Antibody swaps against a PemK/MazF family toxin

The target was a type II toxin-antitoxin system PemK/MazF family toxin from Aerococcaceae.

Target sequence: MVKQFDIAVIDLDPARGHEKGKTRPVLIVNNEMMTESAGFVWAMPITERPAKYPMDLKLKTEKNAVQGIIDTVQIRCLDYDNRNGRVVDHLVEDLHQDVLDTIMAHIDPEFPQKYTTVHQIMG

Starting antibody Fv, numbered sequentially along each chain: VH: QVQLVQSGAEVKKPGASVKVSCKASGYTFTDHDIHWVRQAPGQGLEWMGWIDPGKGTTNYAQKVQGRVTMTADTSTSTAYMDLRSLRSDDTAVYYCARDTWSRALDVWGQGTTVTVSS VL: DIVMTQTPLSLSVTPGQPASISCKSSQSLLDFFDKTSLYWYLQKPGQPPQLLIYEASNRASGVPDRFSGSGSGTDFTLKISRVEAEDVGIYYCMQYLQGPATFGQGTKVEIK

Backbone model:
């Protein structure tokens, strides 16, 4: 079962059946109760590009098997079990709170000024 | 002109420690990891680990795990590699190198010779 | 750990002639973005290594076009179309598909 802060590769292409869609790495951000009860995950895509937006997080993983940025604004609800998901790495602990903070910064307008100032994406 | 400039040569006895510095210039220090790679006399290259200067996150090669500490000082744009409990087989030239987005090591320091002998 | 194996370990070349160096990895170096995590470095005598090729086939900035990289999966080749005196040194392939980053043993290129 996939766990919070696992790095998994999944089919992001809606294509199914005999033809394989493109697989891409994602960061799992929801707790395990959501996955156990509904079979869905909340996942942030990992994109192979330099950091571009204030809320982009440079990815660091325990096995160094995945590189890129965590695209924190592009969070998606995905049916993990039907997307051929497999865990390939884990987010380093140093970044766990930063990921949670990006979620809160996008939702709660009263989120601490430190993160609002640093993570503000208003252009 | 991106540059990495390392501290000078060191001669140490077994059991001592060495701290090599790597001063970066010409780019935003926190945008790139700094890797450390060593080369024993007449031998090939051996990767030791990296540090993310912005976050302080490190990753060390198994062979040196427990004996190495990599740090970075963003106020001086300087990375450090501290290797403890030195042995004679730690004699090598130690390089710092900057990574790129594609994990290439595109800029290398001039190297720091560390000699461990009685 | 991913093992990188270079052949030959030594190469003596007449100036102006081509040279070819092979690098084989113990597993595929294709990453999850369909990029190949293979790199070539040249270490000239008395100098630190310098990047030549990244992602198997892309020349680094300032690298002459006589250097080219090719290959996919586990088999890779660095070619020098016309060897010049300044190309003397030890060539290393490196992978960083996953940690630890690992290097080949090196190929010493000399002029004869």
């Amino acid at each position: 079962m996939v766990k919070q802060f696992d790095i998994a590769v999944i089919d992001l292409d809606p294509a199914r059946g005999h033809e394989k869609g493109k697989t891409r790495p994602v960061l799992i951000v929801n707790n395990e109760m959501m996955t156990e009860s509904a079979g869905f995950v909340w996942a942030m895509p990992i994109t192979e590009r330099p950091a571009k937006y204030p809320m982009d997080l440079k990815l660091k993983t325990e096995k160094n098997a995945v590189q890129g940025i965590i695209d924190t604004v592009q969070i998606r609800c995905l049916d993990y079990d039907n997307r051929n998901g497999r865990v390939v790495d884990h987010l380093v602990e140093d970044l766990h709170q930063d990921v949670l903070d990006t979620i809160m910064a996008h939702i709660d307008p009263e989120f601490p000024q430190k993160y609002t100032t640093v993570h503000q994406i208003m252009g | 002109q991106v540059q990495l400039v390392q501290s000078g040569a060191e001669v140490k006895k077994p059991g001592a420690s060495v701290k090599v510095s790597c001063k970066a210039s010409g780019y935003t220090f926190t945008d790139h990891d700094i890797h450390w790679v060593r080369q024993a006399p007449g031998q090939g290259l051996e990767w030791m680990g990296w540090i993310d200067p912005g976050k302080g996150t490190t990753n060390y090669a198994q062979k040196v795990q427990g004996r190495v500490t990599m740090t970075a000082d963003t106020s001086t744009s300087t990375a450090y590699m501290d290797l403890r409990s030195l042995r004679s087989d730690d004699t090598a030239v130690y390089y710092c190198a900057r990574d790129t987005w594609s994990r290439a090591l595109d800029v290398w320091g001039q190297g720091t010779t560390v000699t461990v002998s009685s | 750990d991913i093992v990188m194996t270079q052949t030959p370990l030594s190469l003596s070349v007449t100036p102006g002639q081509p040279a070819s160096i092979s690098c084989k990895s113990s597993q595929s170096l294709l990453d999850f973005f369909d990029k190949t995590s293979l790199y070539w470095y040249l270490q000239k005598p008395g100098q630190p290594p310098q990047l030549l090729i990244y992602e198997a086939s892309n020349r680094a900035s300032g690298v002459p076009d006589r250097f080219s990289g090719s290959g996919s999966g586990t088999d890779f080749t660095l070619k020098i179309s016309r060897v010049e005196a300044e190309d003397v040194g030890i060539y290393y392939c490196m992978q960083y598909l996953q940690g630890p980053a690992t290097f080949g043993q090196g190929t010493k290129v000399e002029i004869k």

All structures and changes in binding were computational predictions, and none was checked by experiment.

Round 1 combined heavy-chain D33G in CDR-H1 with light-chain F32Y in CDR-L1, and the pair was predicted to impair binding. In the parent, the best design so far, heavy-chain Asp33 formed salt bridges with target Lys58 and Lys60, while light-chain Phe32 lay against target Val9, Pro25, Val66 and Val88. The variant could not be placed reliably. Removing a complementary charge or bringing a hydroxyl into a nonpolar patch could each have been costly, but their effects were not separated.

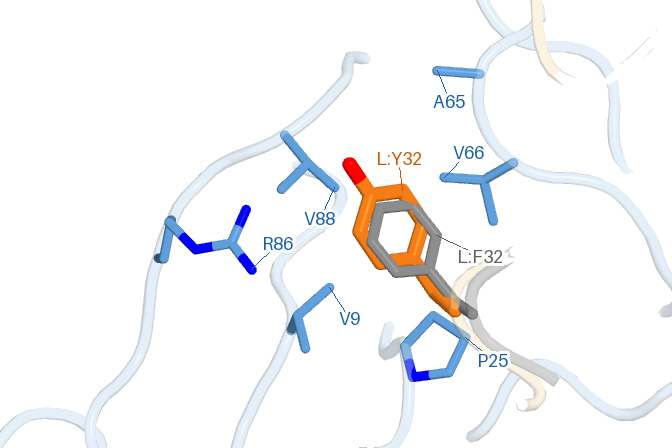
Light-chain F32Y is shown with the old side chain in gray, the new one in orange, and target residues including Val9, Pro25, Val66 and Val88 in blue. Here and below, any dashes link polar atoms that lie close in one sampled model; the text follows the consensus of the predictions, so the two can differ.

In round 2, light-chain G99I in CDR-L3 was predicted to impair binding. The glycine had made a backbone-to-backbone hydrogen bond with target Lys63. Such a close approach may have left little room for a branched side chain, although there was no trustworthy model of the variant to show this.

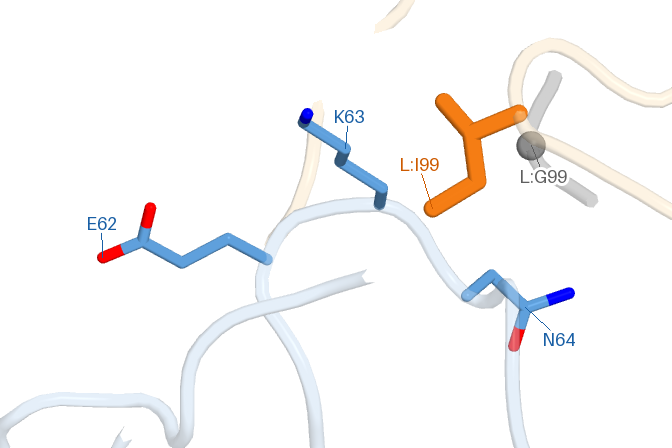
Light-chain G99I is shown beside target Glu62, Lys63 and Asn64.

Round 3 made the neighboring swap, light-chain Q98Y, which was predicted to impair binding. The glutamine had rested against target Ala65. A rigid aromatic ring may have fitted less easily than the flexible amide side chain, but the new complex was too uncertain to interpret. The starting design remained the parent.

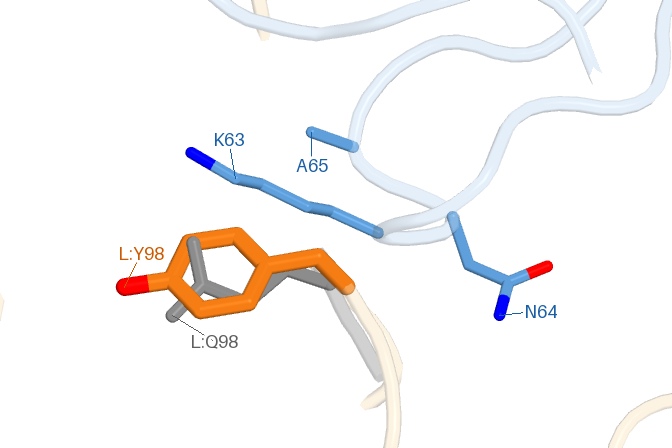
Light-chain Q98Y is shown with target Lys63, Asn64 and Ala65.

Heavy-chain D52W in CDR-H2, tried in round 4, was predicted to improve binding greatly. The aspartate had touched target Lys60 and formed a salt bridge with it, whereas the tryptophan spread across target Lys58, Lys60 and Leu95. Lysine has a long hydrocarbon stem, and covering this nonpolar surface with an indole ring plausibly outweighed the lost charge pair. Heavy-chain Lys55 gave up contact with target Leu95, and heavy-chain Arg103 lost its hydrogen bond to the backbone of target Val66. This variant became the parent.

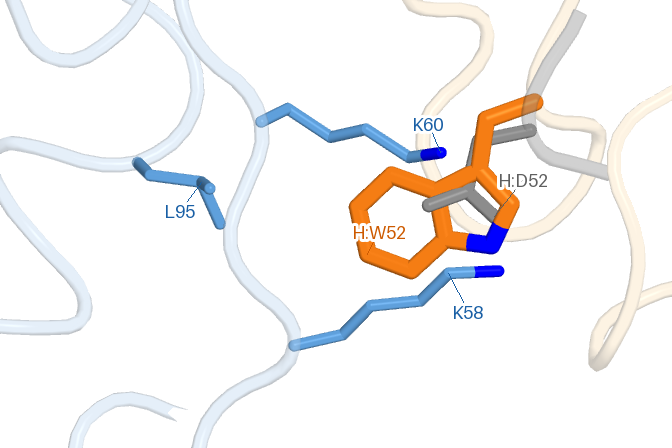
Heavy-chain D52W is shown with target Lys58, Lys60 and Leu95.

Round 5 paired heavy-chain S102T in CDR-H3 with light-chain L97V in CDR-L3, and together they were predicted to improve binding. Both before and after, the heavy-chain residue only grazed target Gln67, and the light-chain residue scarcely reached target Asn64 and Ala65, so direct contacts did not explain the result. Elsewhere, heavy-chain Lys55 gained packing against target Asp94, as did light-chain Phe32 against target Ala65. The loops may have settled differently, but neither swap could be credited alone. Both were carried forward.

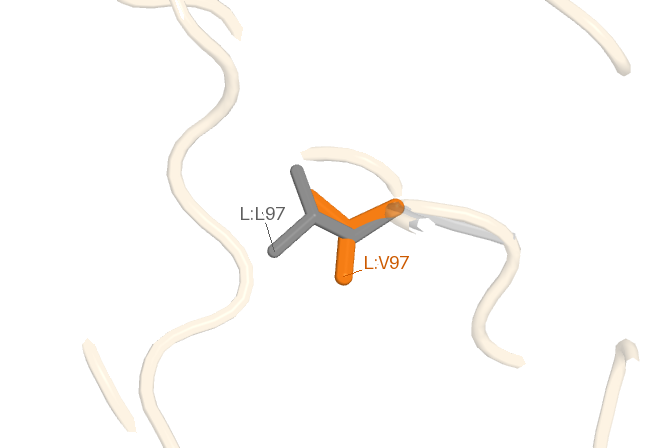
Light-chain L97V is shown, with no target residue near enough to be drawn.

For round 6, the swap was light-chain G99A, and it was predicted to impair binding. Alanine touched target Asn64 but lacked glycine's backbone hydrogen bond to target Lys63. Light-chain Tyr96 and Gln98 lost their packing against target Asn64 and Ala65, respectively, and heavy-chain Lys55 came away from target Asp94. Even a methyl group seemed enough to disturb this loop, and glycine was kept.

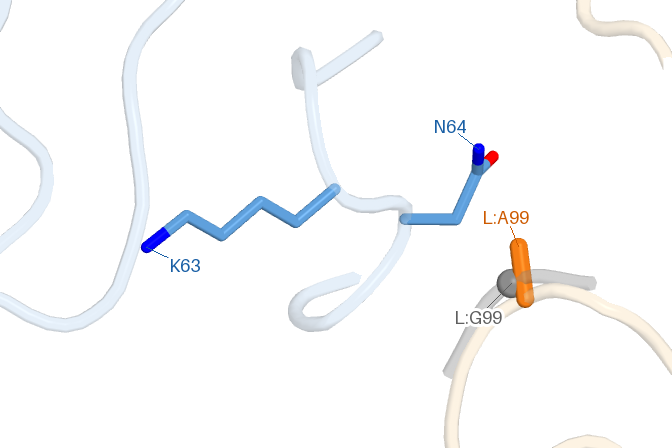
Light-chain G99A is shown beside target Lys63 and Asn64.

Light-chain F33L in CDR-L1 and light-chain Y96F in CDR-L3 came together in round 7 and were predicted to impair binding. Light-chain Phe33 had covered target Pro25, Ile46, Thr47 and Glu48, and leucine reached all but Ile46. Either ring at light-chain position 96 lay against target Asn64. Hydrogen bonds to the backbone of target Glu62 and Val66 appeared elsewhere, but the packing gained in round 5 disappeared. Poorer filling by leucine was a plausible cause, though the missing tyrosine hydroxyl could also have mattered. Neither swap was kept.

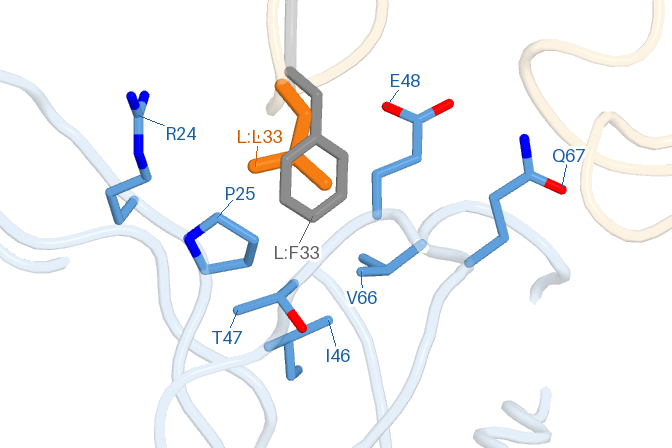
Light-chain F33L is shown with target residues including Pro25, Ile46, Thr47 and Glu48.

Round 8 introduced heavy-chain R103N in CDR-H3, which was predicted to impair binding. Arginine had hydrogen-bonded to the backbone of target Asn64 and to target Gln67, while also lying along the latter. Asparagine kept only the packing, probably because it was too short to reach the same acceptors. The contacts gained in round 5 were lost too, and the parent stayed unchanged.

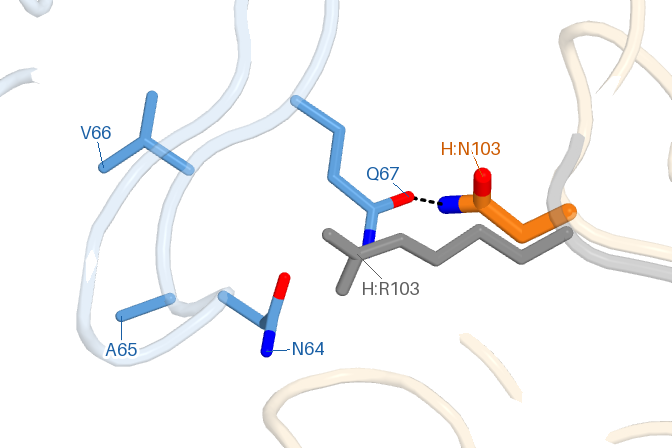
Heavy-chain R103N is shown with target Asn64, Ala65, Val66 and Gln67.

In round 9, light-chain F33I was predicted to impair binding severely. No dependable structure showed what became of the ring's contacts with target Pro25, Ile46, Thr47 and Glu48. Taken with the leucine variant, the result suggested that hydrophobicity alone was insufficient and that this surface suited a flat aromatic ring. Phenylalanine stayed.

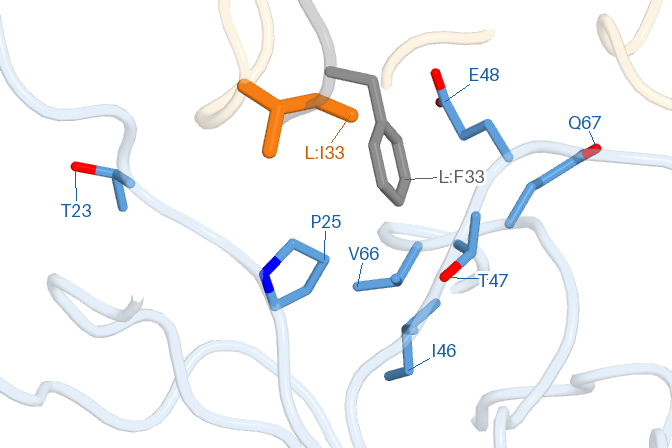
Light-chain F33I is shown with target residues including Thr23, Pro25, Ile46, Thr47 and Glu48.

Round 10 brought heavy-chain N59W in CDR-H2, a swap predicted to improve binding. Asparagine had hydrogen-bonded to target Asn64. Tryptophan instead packed against that residue and hydrogen-bonded to the backbone of target Glu62, while light-chain Tyr96 gained a hydrogen bond to target Asn64. The indole probably suited this target loop by offering both a broad face and an NH donor. The variant became the new parent.

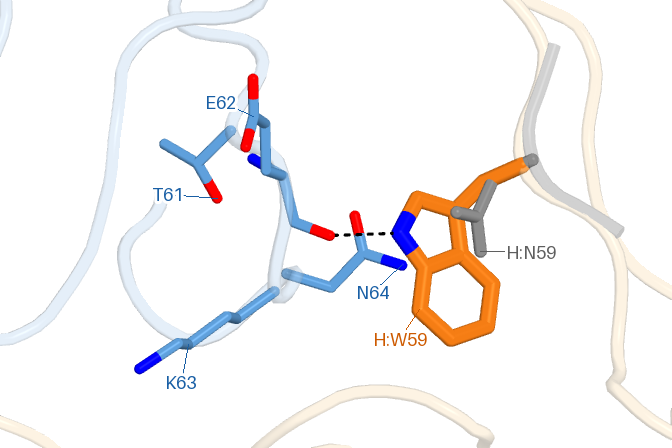
Heavy-chain N59W is shown with target Thr61, Glu62, Lys63 and Asn64.

Light-chain G99K, in round 11, was predicted to impair binding sharply. Lysine traded glycine's backbone hydrogen bond with target Lys63 for a bond to the backbone of target Thr61 and packing against target Lys63 and Asn64. Although heavy-chain Arg103 regained its bond to target Val66, heavy-chain Trp50 and Trp59 stopped packing against target Asn64, and Trp59 lost its bond to target Glu62. The long side chain appeared to crowd out more useful neighbors, and it was not retained.

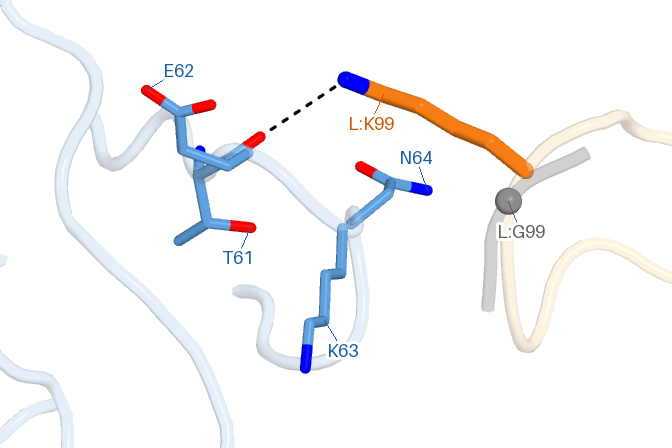
Light-chain G99K is shown beside target Thr61, Glu62, Lys63 and Asn64.

Round 12 tested heavy-chain R103S, and this was predicted to impair binding. Serine only brushed target Gln67 and made none of arginine's hydrogen bonds. Among other shifts, heavy-chain Thr57 moved its packing from target Asp94 to Lys60, and light-chain Gly99 moved its backbone bond from target Lys63 to Asn64. As with asparagine, a short polar side chain seemed unable to span the gap, and arginine remained.

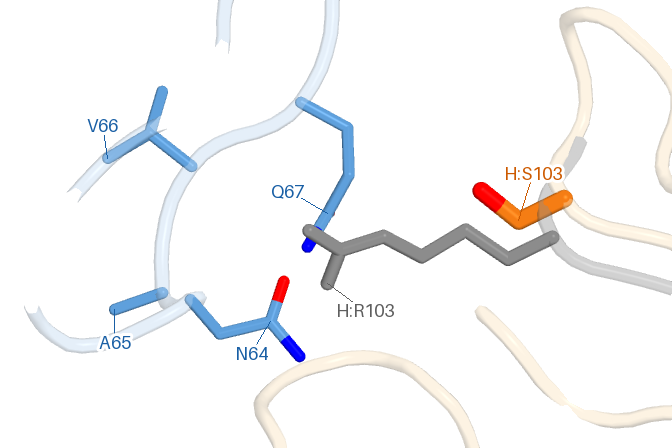
Heavy-chain R103S is shown with target Asn64, Ala65, Val66 and Gln67.

In round 13, heavy-chain D31E in CDR-H1 was predicted to leave binding about the same. Both residues hydrogen-bonded to target Lys58 through their own backbone, which probably explained why a longer side chain mattered so little. The parent kept its aspartate.

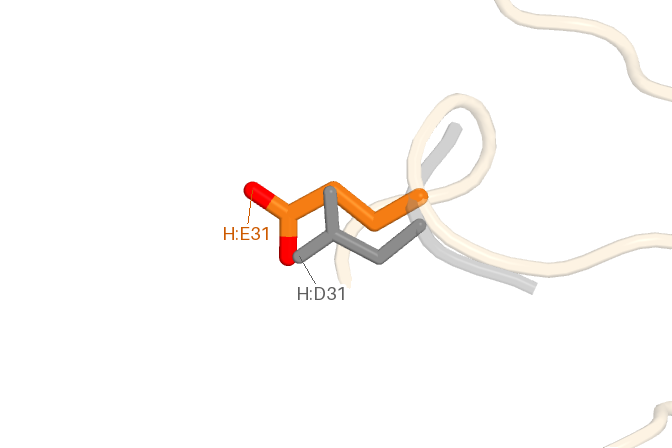
Heavy-chain D31E is shown, with no target residue close enough to appear.

The swap in round 14, light-chain D31Y in CDR-L1, was predicted to impair binding greatly. Aspartate had sat near the like-charged target Glu48. Tyrosine removed that apparent repulsion, packed against target Glu48, Val66 and Gln67, and hydrogen-bonded to the backbone of the last. Despite further gains elsewhere, light-chain Phe32 lost contact with target Ala65 and Val88, and light-chain Phe33 with target Ile46. The added ring may have unseated these phenylalanines, at a cost greater than its own contacts repaid. The swap was dropped.

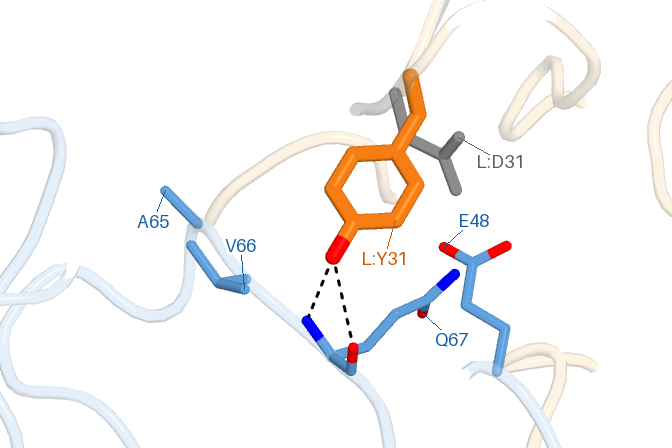
Light-chain D31Y is shown with target Glu48, Ala65, Val66 and Gln67.

Round 15 joined heavy-chain W50Q in CDR-H2 with light-chain K35Y in CDR-L1, a combination predicted to impair binding. The tryptophan had packed against target Lys60 and Asn64 and hydrogen-bonded to the latter, while the lysine had formed a salt bridge with target Glu48. The modelled antibody now sat differently: glutamine hardly reached target Lys20, and tyrosine met target Arg24, Pro45, Thr47 and Asp71, hydrogen-bonding to Asp71. Either swap could have undermined the original arrangement, and neither was carried forward.

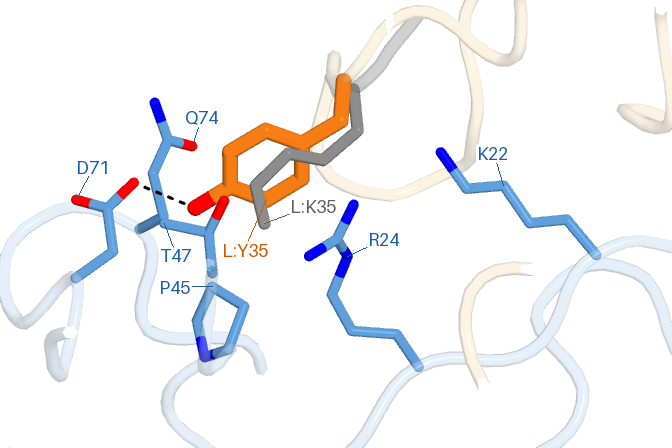
Light-chain K35Y is shown with the old binder overlaid on the new pose, near target residues including Arg24, Pro45, Thr47 and Asp71.

Round 16 applied heavy-chain R103N to the parent that now carried heavy-chain Trp59, and it was again predicted to impair binding. Asparagine still touched target Gln67 but lost arginine's hydrogen bonds to that residue and the target Asn64 backbone. Light-chain Phe32 also left target Ala65, and light-chain Gly99 switched its backbone bond to target Asn64. The repeat supported the inference that arginine's reach mattered, and the parent stood.

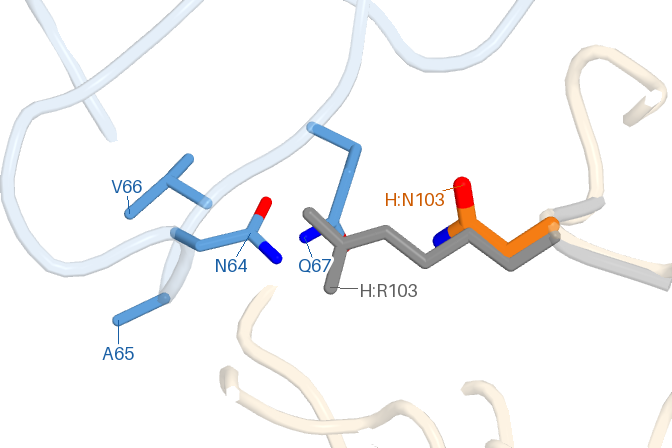
Heavy-chain R103N is shown beside target Asn64, Ala65, Val66 and Gln67.

In round 17, light-chain G99F was predicted to impair binding. Phenylalanine preserved the backbone hydrogen bond with target Lys63 and added packing along target Glu62, Lys63 and Asn64. However, target Asn64 lost its packing with heavy-chain Trp50 and Trp59, and light-chain Tyr96 now bonded to it through the backbone instead. Keeping glycine's hydrogen bond was thus not enough, and crowding seemed the likelier problem shared by the swaps at this position.

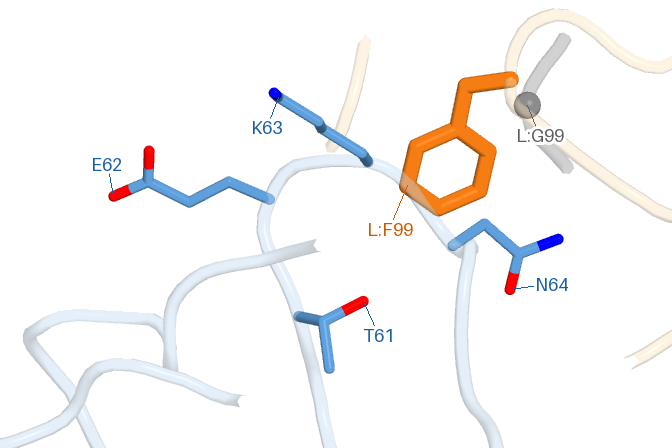
Light-chain G99F is shown with target Thr61, Glu62, Lys63 and Asn64.

The best design overall was the parent from round 10, carrying heavy-chain D52W, N59W and S102T and light-chain L97V. It was predicted to bind far better than the starting antibody, and its interface was modelled with confidence.

Final antibody Fv: VH: QVQLVQSGAEVKKPGASVKVSCKASGYTFTDHDIHWVRQAPGQGLEWMGWIWPGKGTTWYAQKVQGRVTMTADTSTSTAYMDLRSLRSDDTAVYYCARDTWTRALDVWGQGTTVTVSS VL: DIVMTQTPLSLSVTPGQPASISCKSSQSLLDFFDKTSLYWYLQKPGQPPQLLIYEASNRASGVPDRFSGSGSGTDFTLKISRVEAEDVGIYYCMQYVQGPATFGQGTKVEIK

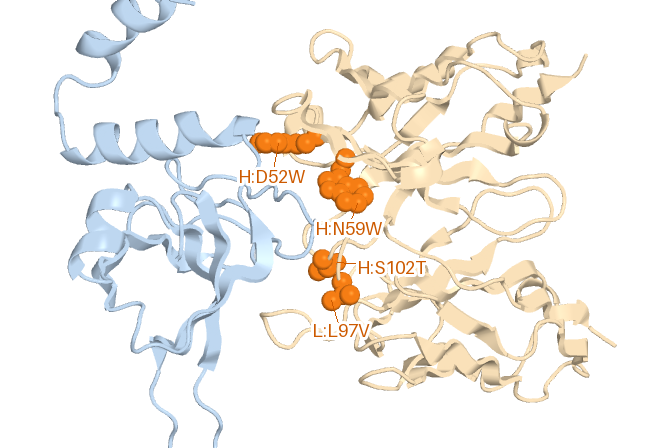
The whole final complex is shown with the target in pale blue, the binder in pale orange, and the side chains that differ from the start as orange spheres.

The predictions favored broad aromatic side chains along the target stretch from Lys58 to Asn64. Tryptophan at heavy-chain position 52 covered target Lys58, Lys60 and Leu95, while heavy-chain Trp50 and Trp59 combined packing with hydrogen bonds. Complementary charges accompanied these rings, although none was tested alone: heavy-chain Asp33 with target Lys58 and Lys60, heavy-chain Lys55 with target Asp98, and light-chain Lys35 with target Glu48. The favored design also kept phenylalanines at light-chain positions 32 and 33 on the largely nonpolar surface around target Pro25, with the clearer evidence at 33. A long hydrogen-bond donor, arginine, suited heavy-chain position 103, and glycine suited light-chain position 99.

The predictions disfavored every side chain tried at light-chain position 99, short polar residues at heavy-chain position 103, a branched aliphatic residue at light-chain position 33, and tyrosine at light-chain position 31. Added bulk was favored where it covered more of the target while leaving the neighboring aromatic residues in place.